# Fitting a nanobody to sporulation protein YabP

How does a binder grip a surface that mixes oily side chains, exposed backbone and charges? This site on the sporulation protein YabP presents all three, across strands, loops and a helical tail. Covering the oily parts releases water, but any polar group buried along the way needs a new partner.

Target sequence: MDNRLESVTLISEIKLNDRKKVSLSGLKKLVSFDPEEFVMDTNLGPLVLKGSNLEIVKLDIIDGNLQIKGKINSLVYLDGKDSKKDNGILAKLFK

Starting nanobody: QVQLQESGGGLVQAGGSLRLSCAASERTSDIYAFGWFRQGPGKEREFAAAIISSGDRTYYADSVKGRFTISRDNDKNTVYLQMNSLKPDDTAVYYCAAKEFATARGGKLQPGKTYWGQGTQVTVSS

The predicted pose of the binder on its target:
Amino acid sequence: MDNRLESVTLISEIKLNDRKKVSLSGLKKLVSFDPEEFVMDTNLGPLVLKGSNLEIVKLDIIDGNLQIKGKINSLVYLDGKDSKKDNGILAKLFK
Amino acid sequence: QVQLQESGGGLVQAGGSLRLSCAASERTSDIYAFGWFRQGPGKEREFAAAIISSGDRTYYADSVKGRFTISRDNDKNTVYLQMNSLKPDDTAVYYCAAKEFATARGGKLQPGKTYWGQGTQVTVSS
Repeated sequence: MDNRLESVTLISEIKLNDRKKVSLSGLKKLVSFDPEEFVMDTNLGPLVLKGSNLEIVKLDIIDGNLQIKGKINSLVYLDGKDSKKDNGILAKLFK
Repeated sequence: QVQLQESGGGLVQAGGSLRLSCAASERTSDIYAFGWFRQGPGKEREFAAAIISSGDRTYYADSVKGRFTISRDNDKNTVYLQMNSLKPDDTAVYYCAAKEFATARGGKLQPGKTYWGQGTQVTVSS
């Protein structure tokens, strides 16, 4: 039996081009988005992208790929190690 | 669409414990995260704890870390907040919240909605 699920779908990459475009893999599901913030459920945990004029260019849930354009300010994983940063993001998520 | 009902609030002495429950309605598929927020007298509503349903990740405000524990019963769509070593400053109305995943509706991707409960009063006497 050919097992093609074990390596390709588990690789998580983030490419940031000119601070204007993000391409990422390993997306499980999109949680929330607006022009200033994306919250994503990924293979490596919750990921938050902040910026301005953010728009989805491509979303492929089957392959777990997402492309976002706009001005990129930060990409942050919510690891639970910085409670002030994480809690601010979580509070805004529930707005 | 989703309805949240808190219970377990009440009056307790400082140093005591309470366990809050938040039951979600039968329409709770696709909930990404549950949270507990609180609003004390004369204060803004503030984050207390959250649990991410895609894993067992939990998050706490510094003011409650080590004393409060958020948990979820996956079989019953119920979220709990165990509150230990309670202090008078913990006096507040506690609100349960739920955040959905983004979903497509009519061919248009929409951000996940947020649902709030009605709140339950916790009063900690000295």

The structures and changes in binding described here are all computed, not measured. Numbering runs sequentially along each chain rather than following an antibody scheme. Every mutation is in the nanobody, whose binding loops are CDR1, CDR2 and CDR3. Each round modifies the best design so far, called the reference, and is compared with it.

## Round 1: phenylalanine in place of Thr114

Does this improve, impair or maintain binding? It likely impairs it greatly. In CDR3, Thr114 rests against target Phe94 and hydrogen-bonds to its backbone. Phenylalanine cannot make that bond and may be too bulky; the variant has no reliable docked structure.

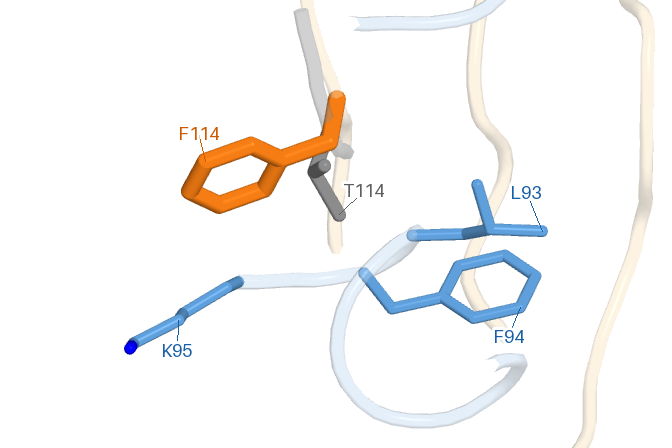
Phenylalanine in place of Thr114 near target Leu93, Phe94 and Lys95, with old side chains gray, new ones orange and target residues blue. Each close-up shows one of several predicted models, with close polar atoms joined by dashes; the description keeps to bonds found in a majority of the models.

## Round 2: phenylalanine in place of Tyr32, proline in place of Glu100, serine in place of Leu109

Is binding better or worse than the reference's? Far worse, by prediction. In CDR1, Phe32 keeps tyrosine's contacts and adds target Pro46, which binder Arg57 releases. In CDR3, Pro100 still grazes target Val31 and Ser109 still meets target Phe33. These modest shifts do not explain the drop.

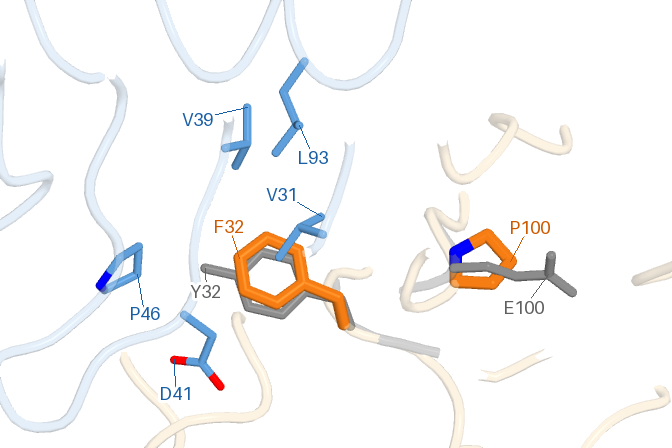
Phenylalanine in place of Tyr32 and proline in place of Glu100, near target Val31, Asp41 and Pro46.

## Round 3: asparagine in place of Tyr59, valine in place of Ala98, phenylalanine in place of Leu109

Is this variant at least as good as the reference? No, it is predicted to fall far short, with no dependable binding mode. Tyr59 in CDR2 lies across target Leu78 and Leu90 and bonds to the Leu78 backbone. Asparagine may lack the reach, though either enlarged CDR3 residue could also interfere.

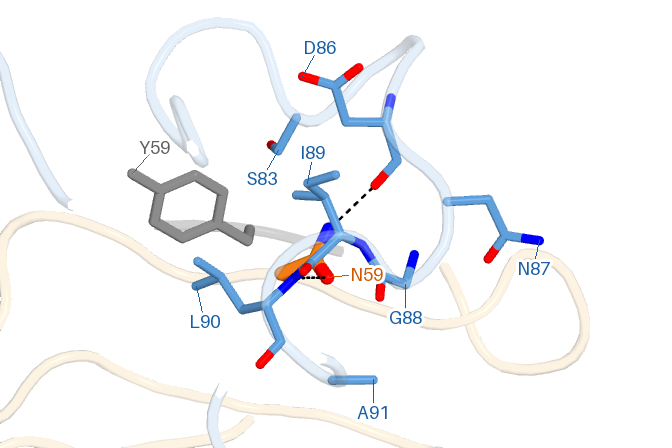
Asparagine in place of Tyr59, near target Asp86, Asn87 and Leu90.

## Round 4: serine in place of Ala33, glycine in place of Ala102, threonine in place of Pro111

Will the target be held less tightly? Yes, much less in the model, and placement becomes uncertain. Ala33 in CDR1 touches target Phe94. In CDR3, Ala102 pairs backbones with target Leu30 and Val31, while Pro111 meets target Phe33. Adding glycine and removing proline may loosen that loop.

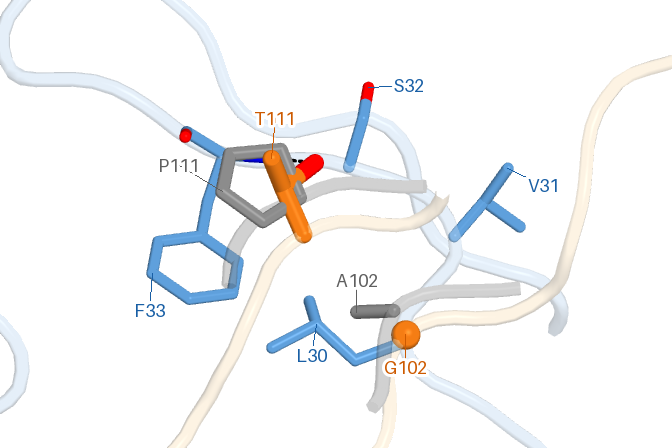
Glycine in place of Ala102 and threonine in place of Pro111, beside target Leu30 through Phe33.

## Round 5: leucine in place of Ala33, histidine in place of Tyr59, phenylalanine in place of Ala102

Should binding rise, fall or hold? It likely falls sharply. Two contacting alanines grow, and the tyrosine spanning target Leu78 and Leu90 shortens. Without a trustworthy complex, the cause stays unresolved.

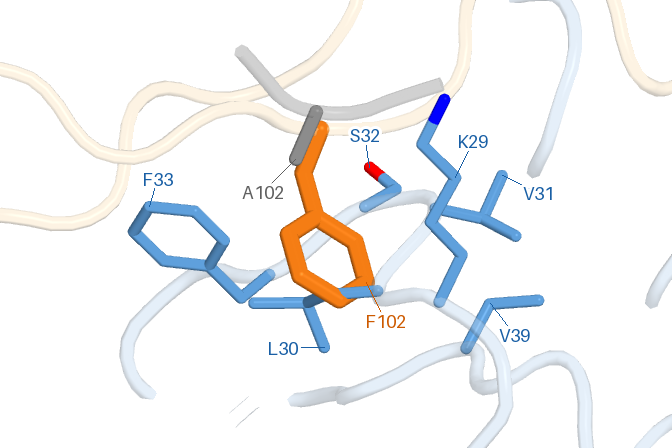
Phenylalanine in place of Ala102, laid onto the earlier design's pose near target Leu30, Val31 and Phe33.

## Round 6: alanine in place of Ser54, threonine in place of Ala102, alanine in place of Thr114

Does this bind better or worse? Neither; predicted binding is about equal. The alanines give up hydrogen bonds to target Asp41 (from CDR2) and the Phe94 backbone, but binder Tyr32 and Trp116 take over. Thr102 keeps its backbone pairing and adds side-chain bonds to the same strand. Gains may offset losses.

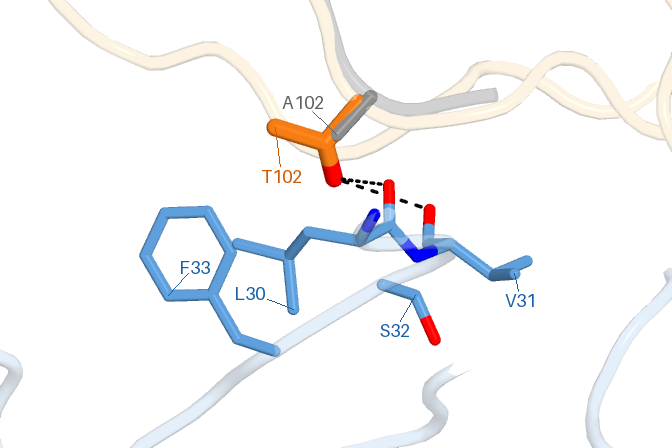
Threonine in place of Ala102, beside target Leu30 through Phe33.

## Round 7: glutamate in place of Phe34, arginine in place of Pro111, serine in place of Thr114

Does this variant meet the reference's standard? Yes, and it is predicted to surpass it, so all three mutations carry forward. Arg111 keeps contact with target Phe33 and adds a bond to its backbone. Ser114 retains the bond to target Phe94, which CDR1 position 34 only brushes before and after. Binder Leu109 gains target Leu30 and Leu59. No single mutation can be credited.

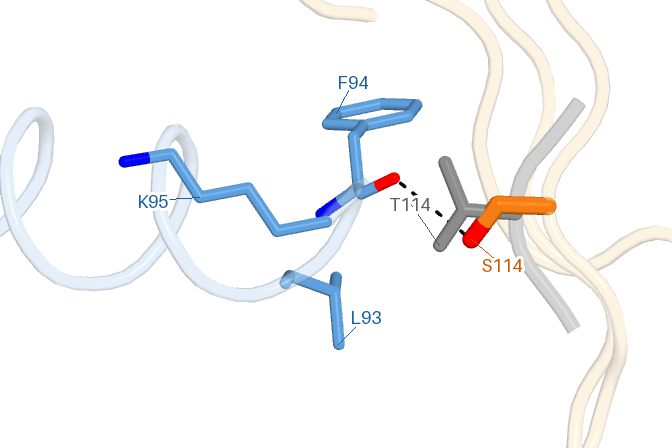
Serine in place of Thr114, near target Leu93, Phe94 and Lys95.

## Round 8: threonine in place of Asp30

Will the grip weaken? No, it is predicted to tighten, and this becomes the reference. Neither side chain at this CDR1 position steadily touches the target, so any effect is probably indirect, perhaps through loop shape or charge.

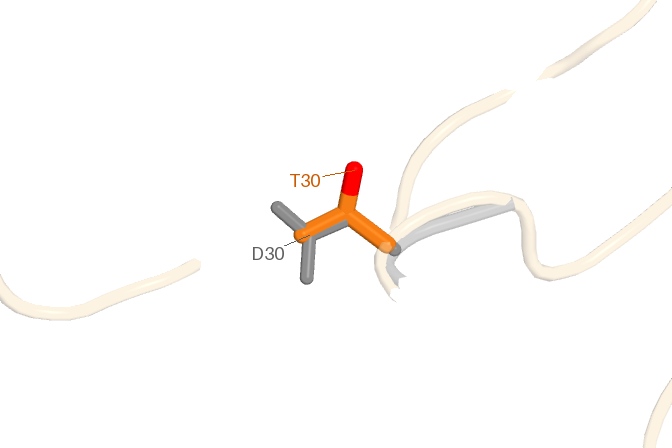
Threonine in place of Asp30, with no target residue close enough to draw.

## Round 9: phenylalanine in place of Tyr32, threonine in place of Arg57, threonine in place of Ser114

Is binding improved, impaired or maintained? Likely impaired. Phe32 touches more surface but lacks the hydroxyl that bonds to target Asp41. Thr57 in CDR2 loses target Pro46. Thr114 keeps its bond to target Phe94 but not Lys95, and binder Arg111 and Trp116 lose backbone bonds too. Extra packing and a new salt bridge apparently cannot compensate.

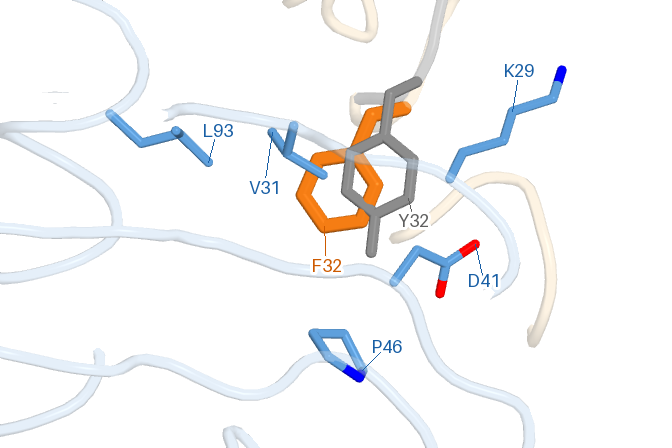
Phenylalanine in place of Tyr32, near target Val31, Asp41 and Pro46.

## Round 10: aspartate in place of Ser29

Better or worse than the reference? Neither, as modelled, and the reference stands. Both residues at this CDR1 position lack a lasting target contact, which may be why the charge matters little.

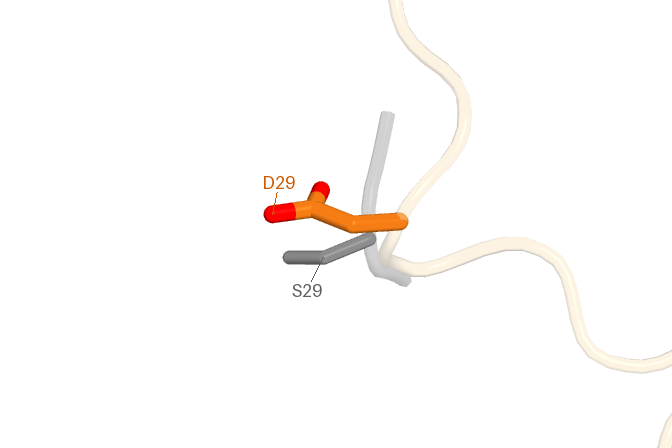
Aspartate in place of Ser29, with no target residue in drawing range.

## Round 11: phenylalanine in place of Tyr32, lysine in place of Phe101, serine in place of Leu109

Can this variant match the reference? No, its predicted binding falls far short, and the nanobody shifts. Phe32 loses target Asp41, Lys101 in CDR3 moves from target Lys29 to Ser32, and Ser109 gives up leucine's oily contacts with target Leu30, Phe33 and Leu59. Binder Ala102 also loses its backbone pairing with target Leu30.

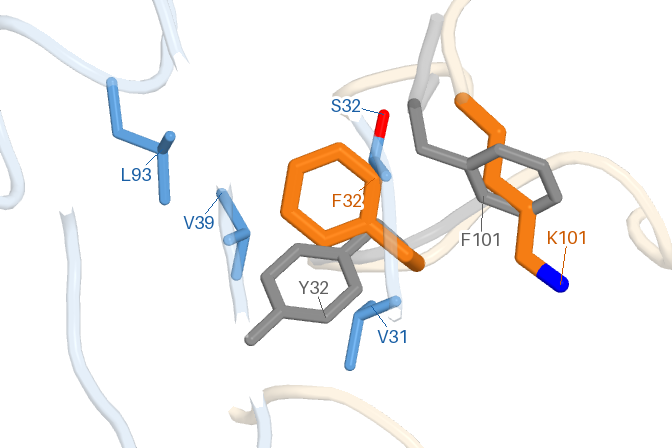
Phenylalanine in place of Tyr32 and lysine in place of Phe101 near target Val31 and Ser32, with the old binder laid onto the new pose.

## Round 12: leucine in place of Tyr32, aspartate in place of Glu34, leucine in place of Gly35

Will the target be bound less tightly? Yes, far less by prediction, with no convincing fit. Leu32 cannot hydrogen-bond to target Asp41. Binder positions 34 and 35 hardly reach target Phe94, so changing them might instead disturb CDR1 itself.

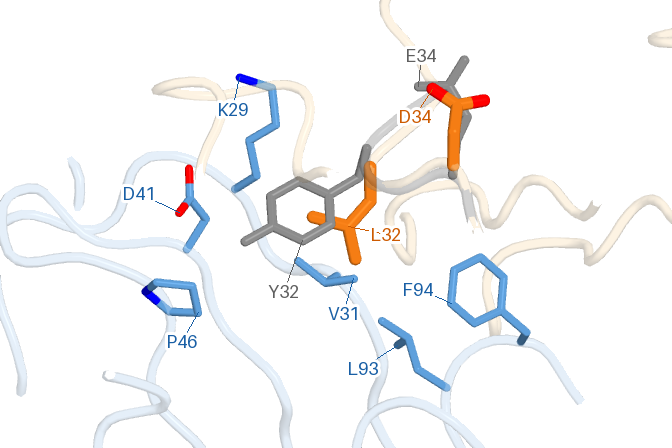
Leucine in place of Tyr32 and aspartate in place of Glu34, laid onto the earlier design's pose near target Asp41 and Phe94.

## Round 13: phenylalanine in place of Glu34, valine in place of Arg57, phenylalanine in place of Ala102

Does binding gain, suffer or hold steady? It likely suffers badly. Phe34 remains marginal, and Val57 leaves the target. Phe102 keeps its backbone pairing and covers more of the target strand, but binder Arg111 stops packing against target Phe33, possibly through crowding.

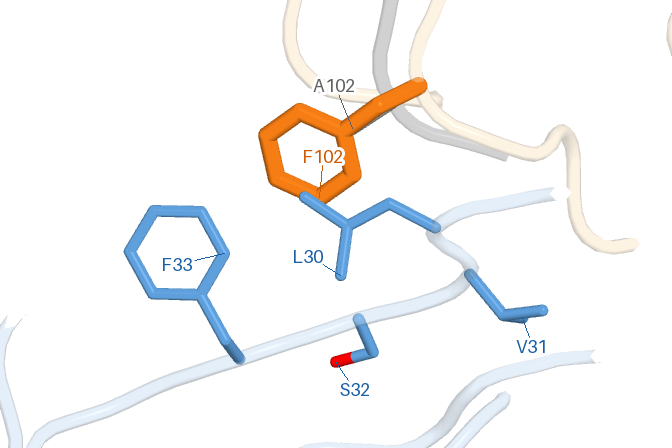
Phenylalanine in place of Ala102, beside target Leu30 through Phe33.

## Round 14: phenylalanine in place of Tyr32, histidine in place of Ser54, lysine in place of Tyr59

Is this a better or worse binder? Far worse, as computed. His54 keeps a bond to target Asp41 and adds packing, while Lys59 forms a salt bridge with target Asp86. However, the tyrosines' bonds to target Asp41 and the Leu78 backbone disappear, as does binder Arg111's backbone bond. Those may matter more.

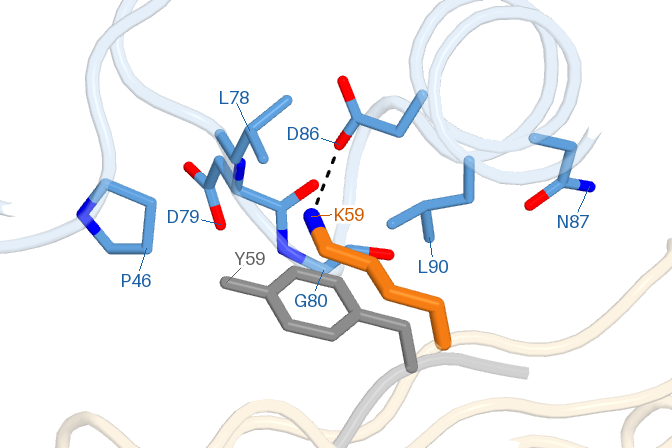
Lysine in place of Tyr59, near target Leu78, Asp79, Asp86 and Leu90.

## Round 15: aspartate in place of Ser29, methionine in place of Ala33, valine in place of Ala104

Does this variant clear the reference's bar? Yes, it is predicted to exceed it, and all three mutations are kept. Met33 extends alanine's contact with target Phe94 to Leu90, although binder Ser54 loses its Asp41 bond. Asp29 is neutral alone, and position 104 in CDR3 stays off the target. Flexible, oily methionine is therefore the plausible contributor, though it is not tested alone.

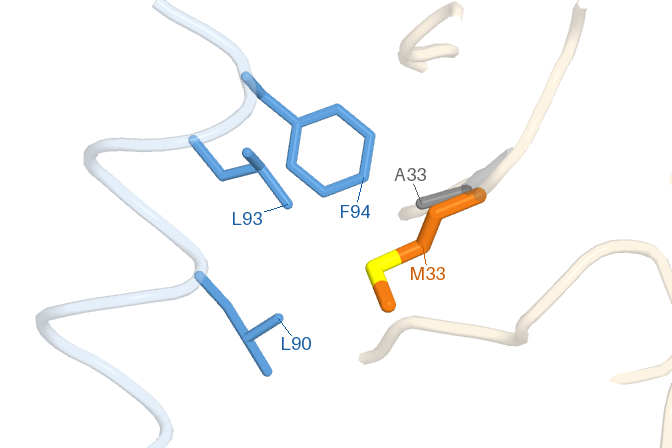
Methionine in place of Ala33, near target Leu90, Leu93 and Phe94.

## Round 16: tryptophan in place of Glu34, serine in place of Lys99, valine in place of Ser114

Will the hold loosen? Yes, according to the prediction. Trp34 only skims target Phe94. In CDR3, Ser99 trades lysine's packing against target Leu93 for a backbone bond, and Val114 lacks the hydroxyl that bonds to target Phe94. Either could weaken the grip on the tail.

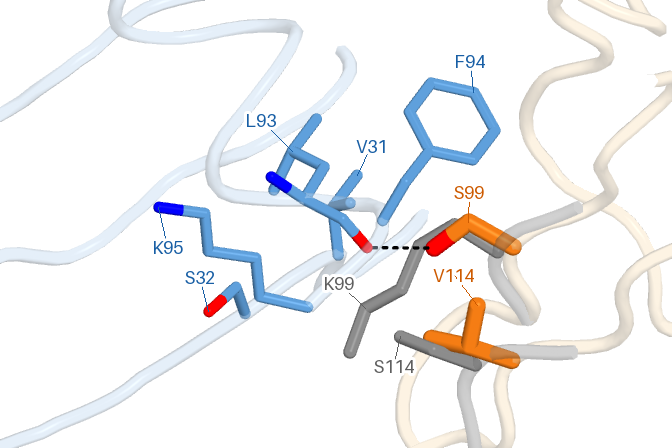
Serine in place of Lys99 and valine in place of Ser114, near target Leu93 and Phe94.

## Round 17: lysine in place of Tyr32, tryptophan in place of Phe101, threonine in place of Leu109

Do these mutations help, harm or preserve binding? They likely harm it severely, and no credible complex emerges. Lys32 removes the ring against target Val31, Trp101 adds bulk beside target Lys29, and Thr109 offers less oily surface to target Leu30, Phe33 and Leu59. Their effects cannot be separated.

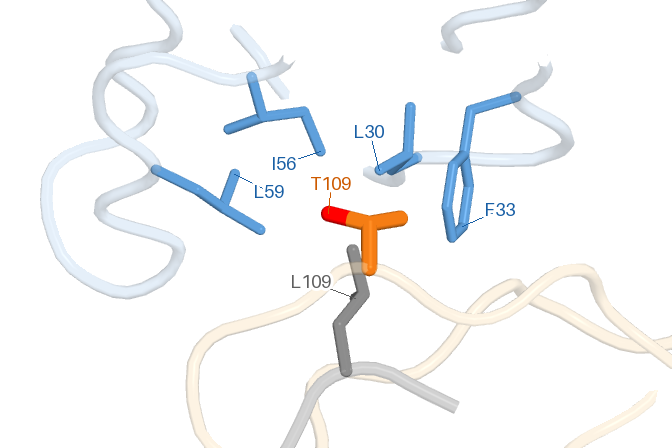
Threonine in place of Leu109, laid onto the earlier design's pose near target Leu30, Phe33 and Leu59.

## What this target wants

The best design comes from round 15, with a confidently modelled interface and far better predicted binding than the start. It carries Asp29, Thr30, Met33, Glu34, Val104, Arg111 and Ser114.

Final nanobody: QVQLQESGGGLVQAGGSLRLSCAASERTDTIYMEGWFRQGPGKEREFAAAIISSGDRTYYADSVKGRFTISRDNDKNTVYLQMNSLKPDDTAVYYCAAKEFATVRGGKLQRGKSYWGQGTQVTVSS

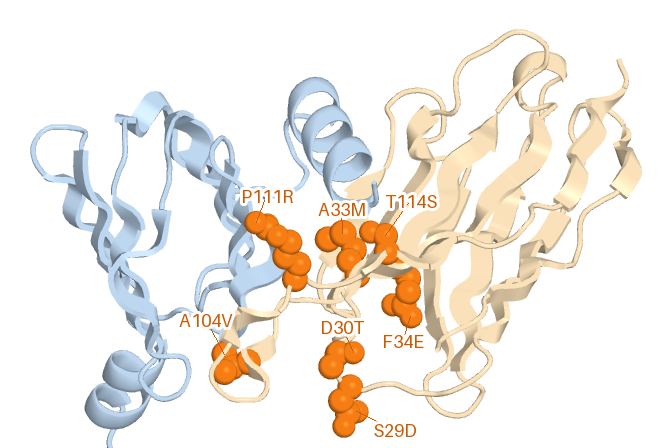
The final complex, with the target pale blue, the binder pale orange and side chains that differ from the start as orange spheres.

The predictions favor a nonpolar cradle for the target's helical tail. Binder Met33, Ala97, the Lys99 chain and framework Phe37 and Trp116 surround target Phe94, while Met33, Phe47 and Tyr59 cover target Leu90. Position 114 suits a small residue, with serine bonding to the target backbone.

Along the target strand, they favor a compact residue at binder position 102 pairing backbones with Leu30, leucine at 109 against the oily patch, and arginine at 111 bonding to the Phe33 backbone. Binder Tyr32 and Tyr59 each combine ring packing with a hydrogen bond, and long Arg57 reaches target Pro46.

The predictions discourage phenylalanine at 114 and, less certainly because those mutations come in groups, bulk at 102, shortening Arg57, or replacing Tyr32, Tyr59 or Leu109. They also warn against judging a design by added contacts alone.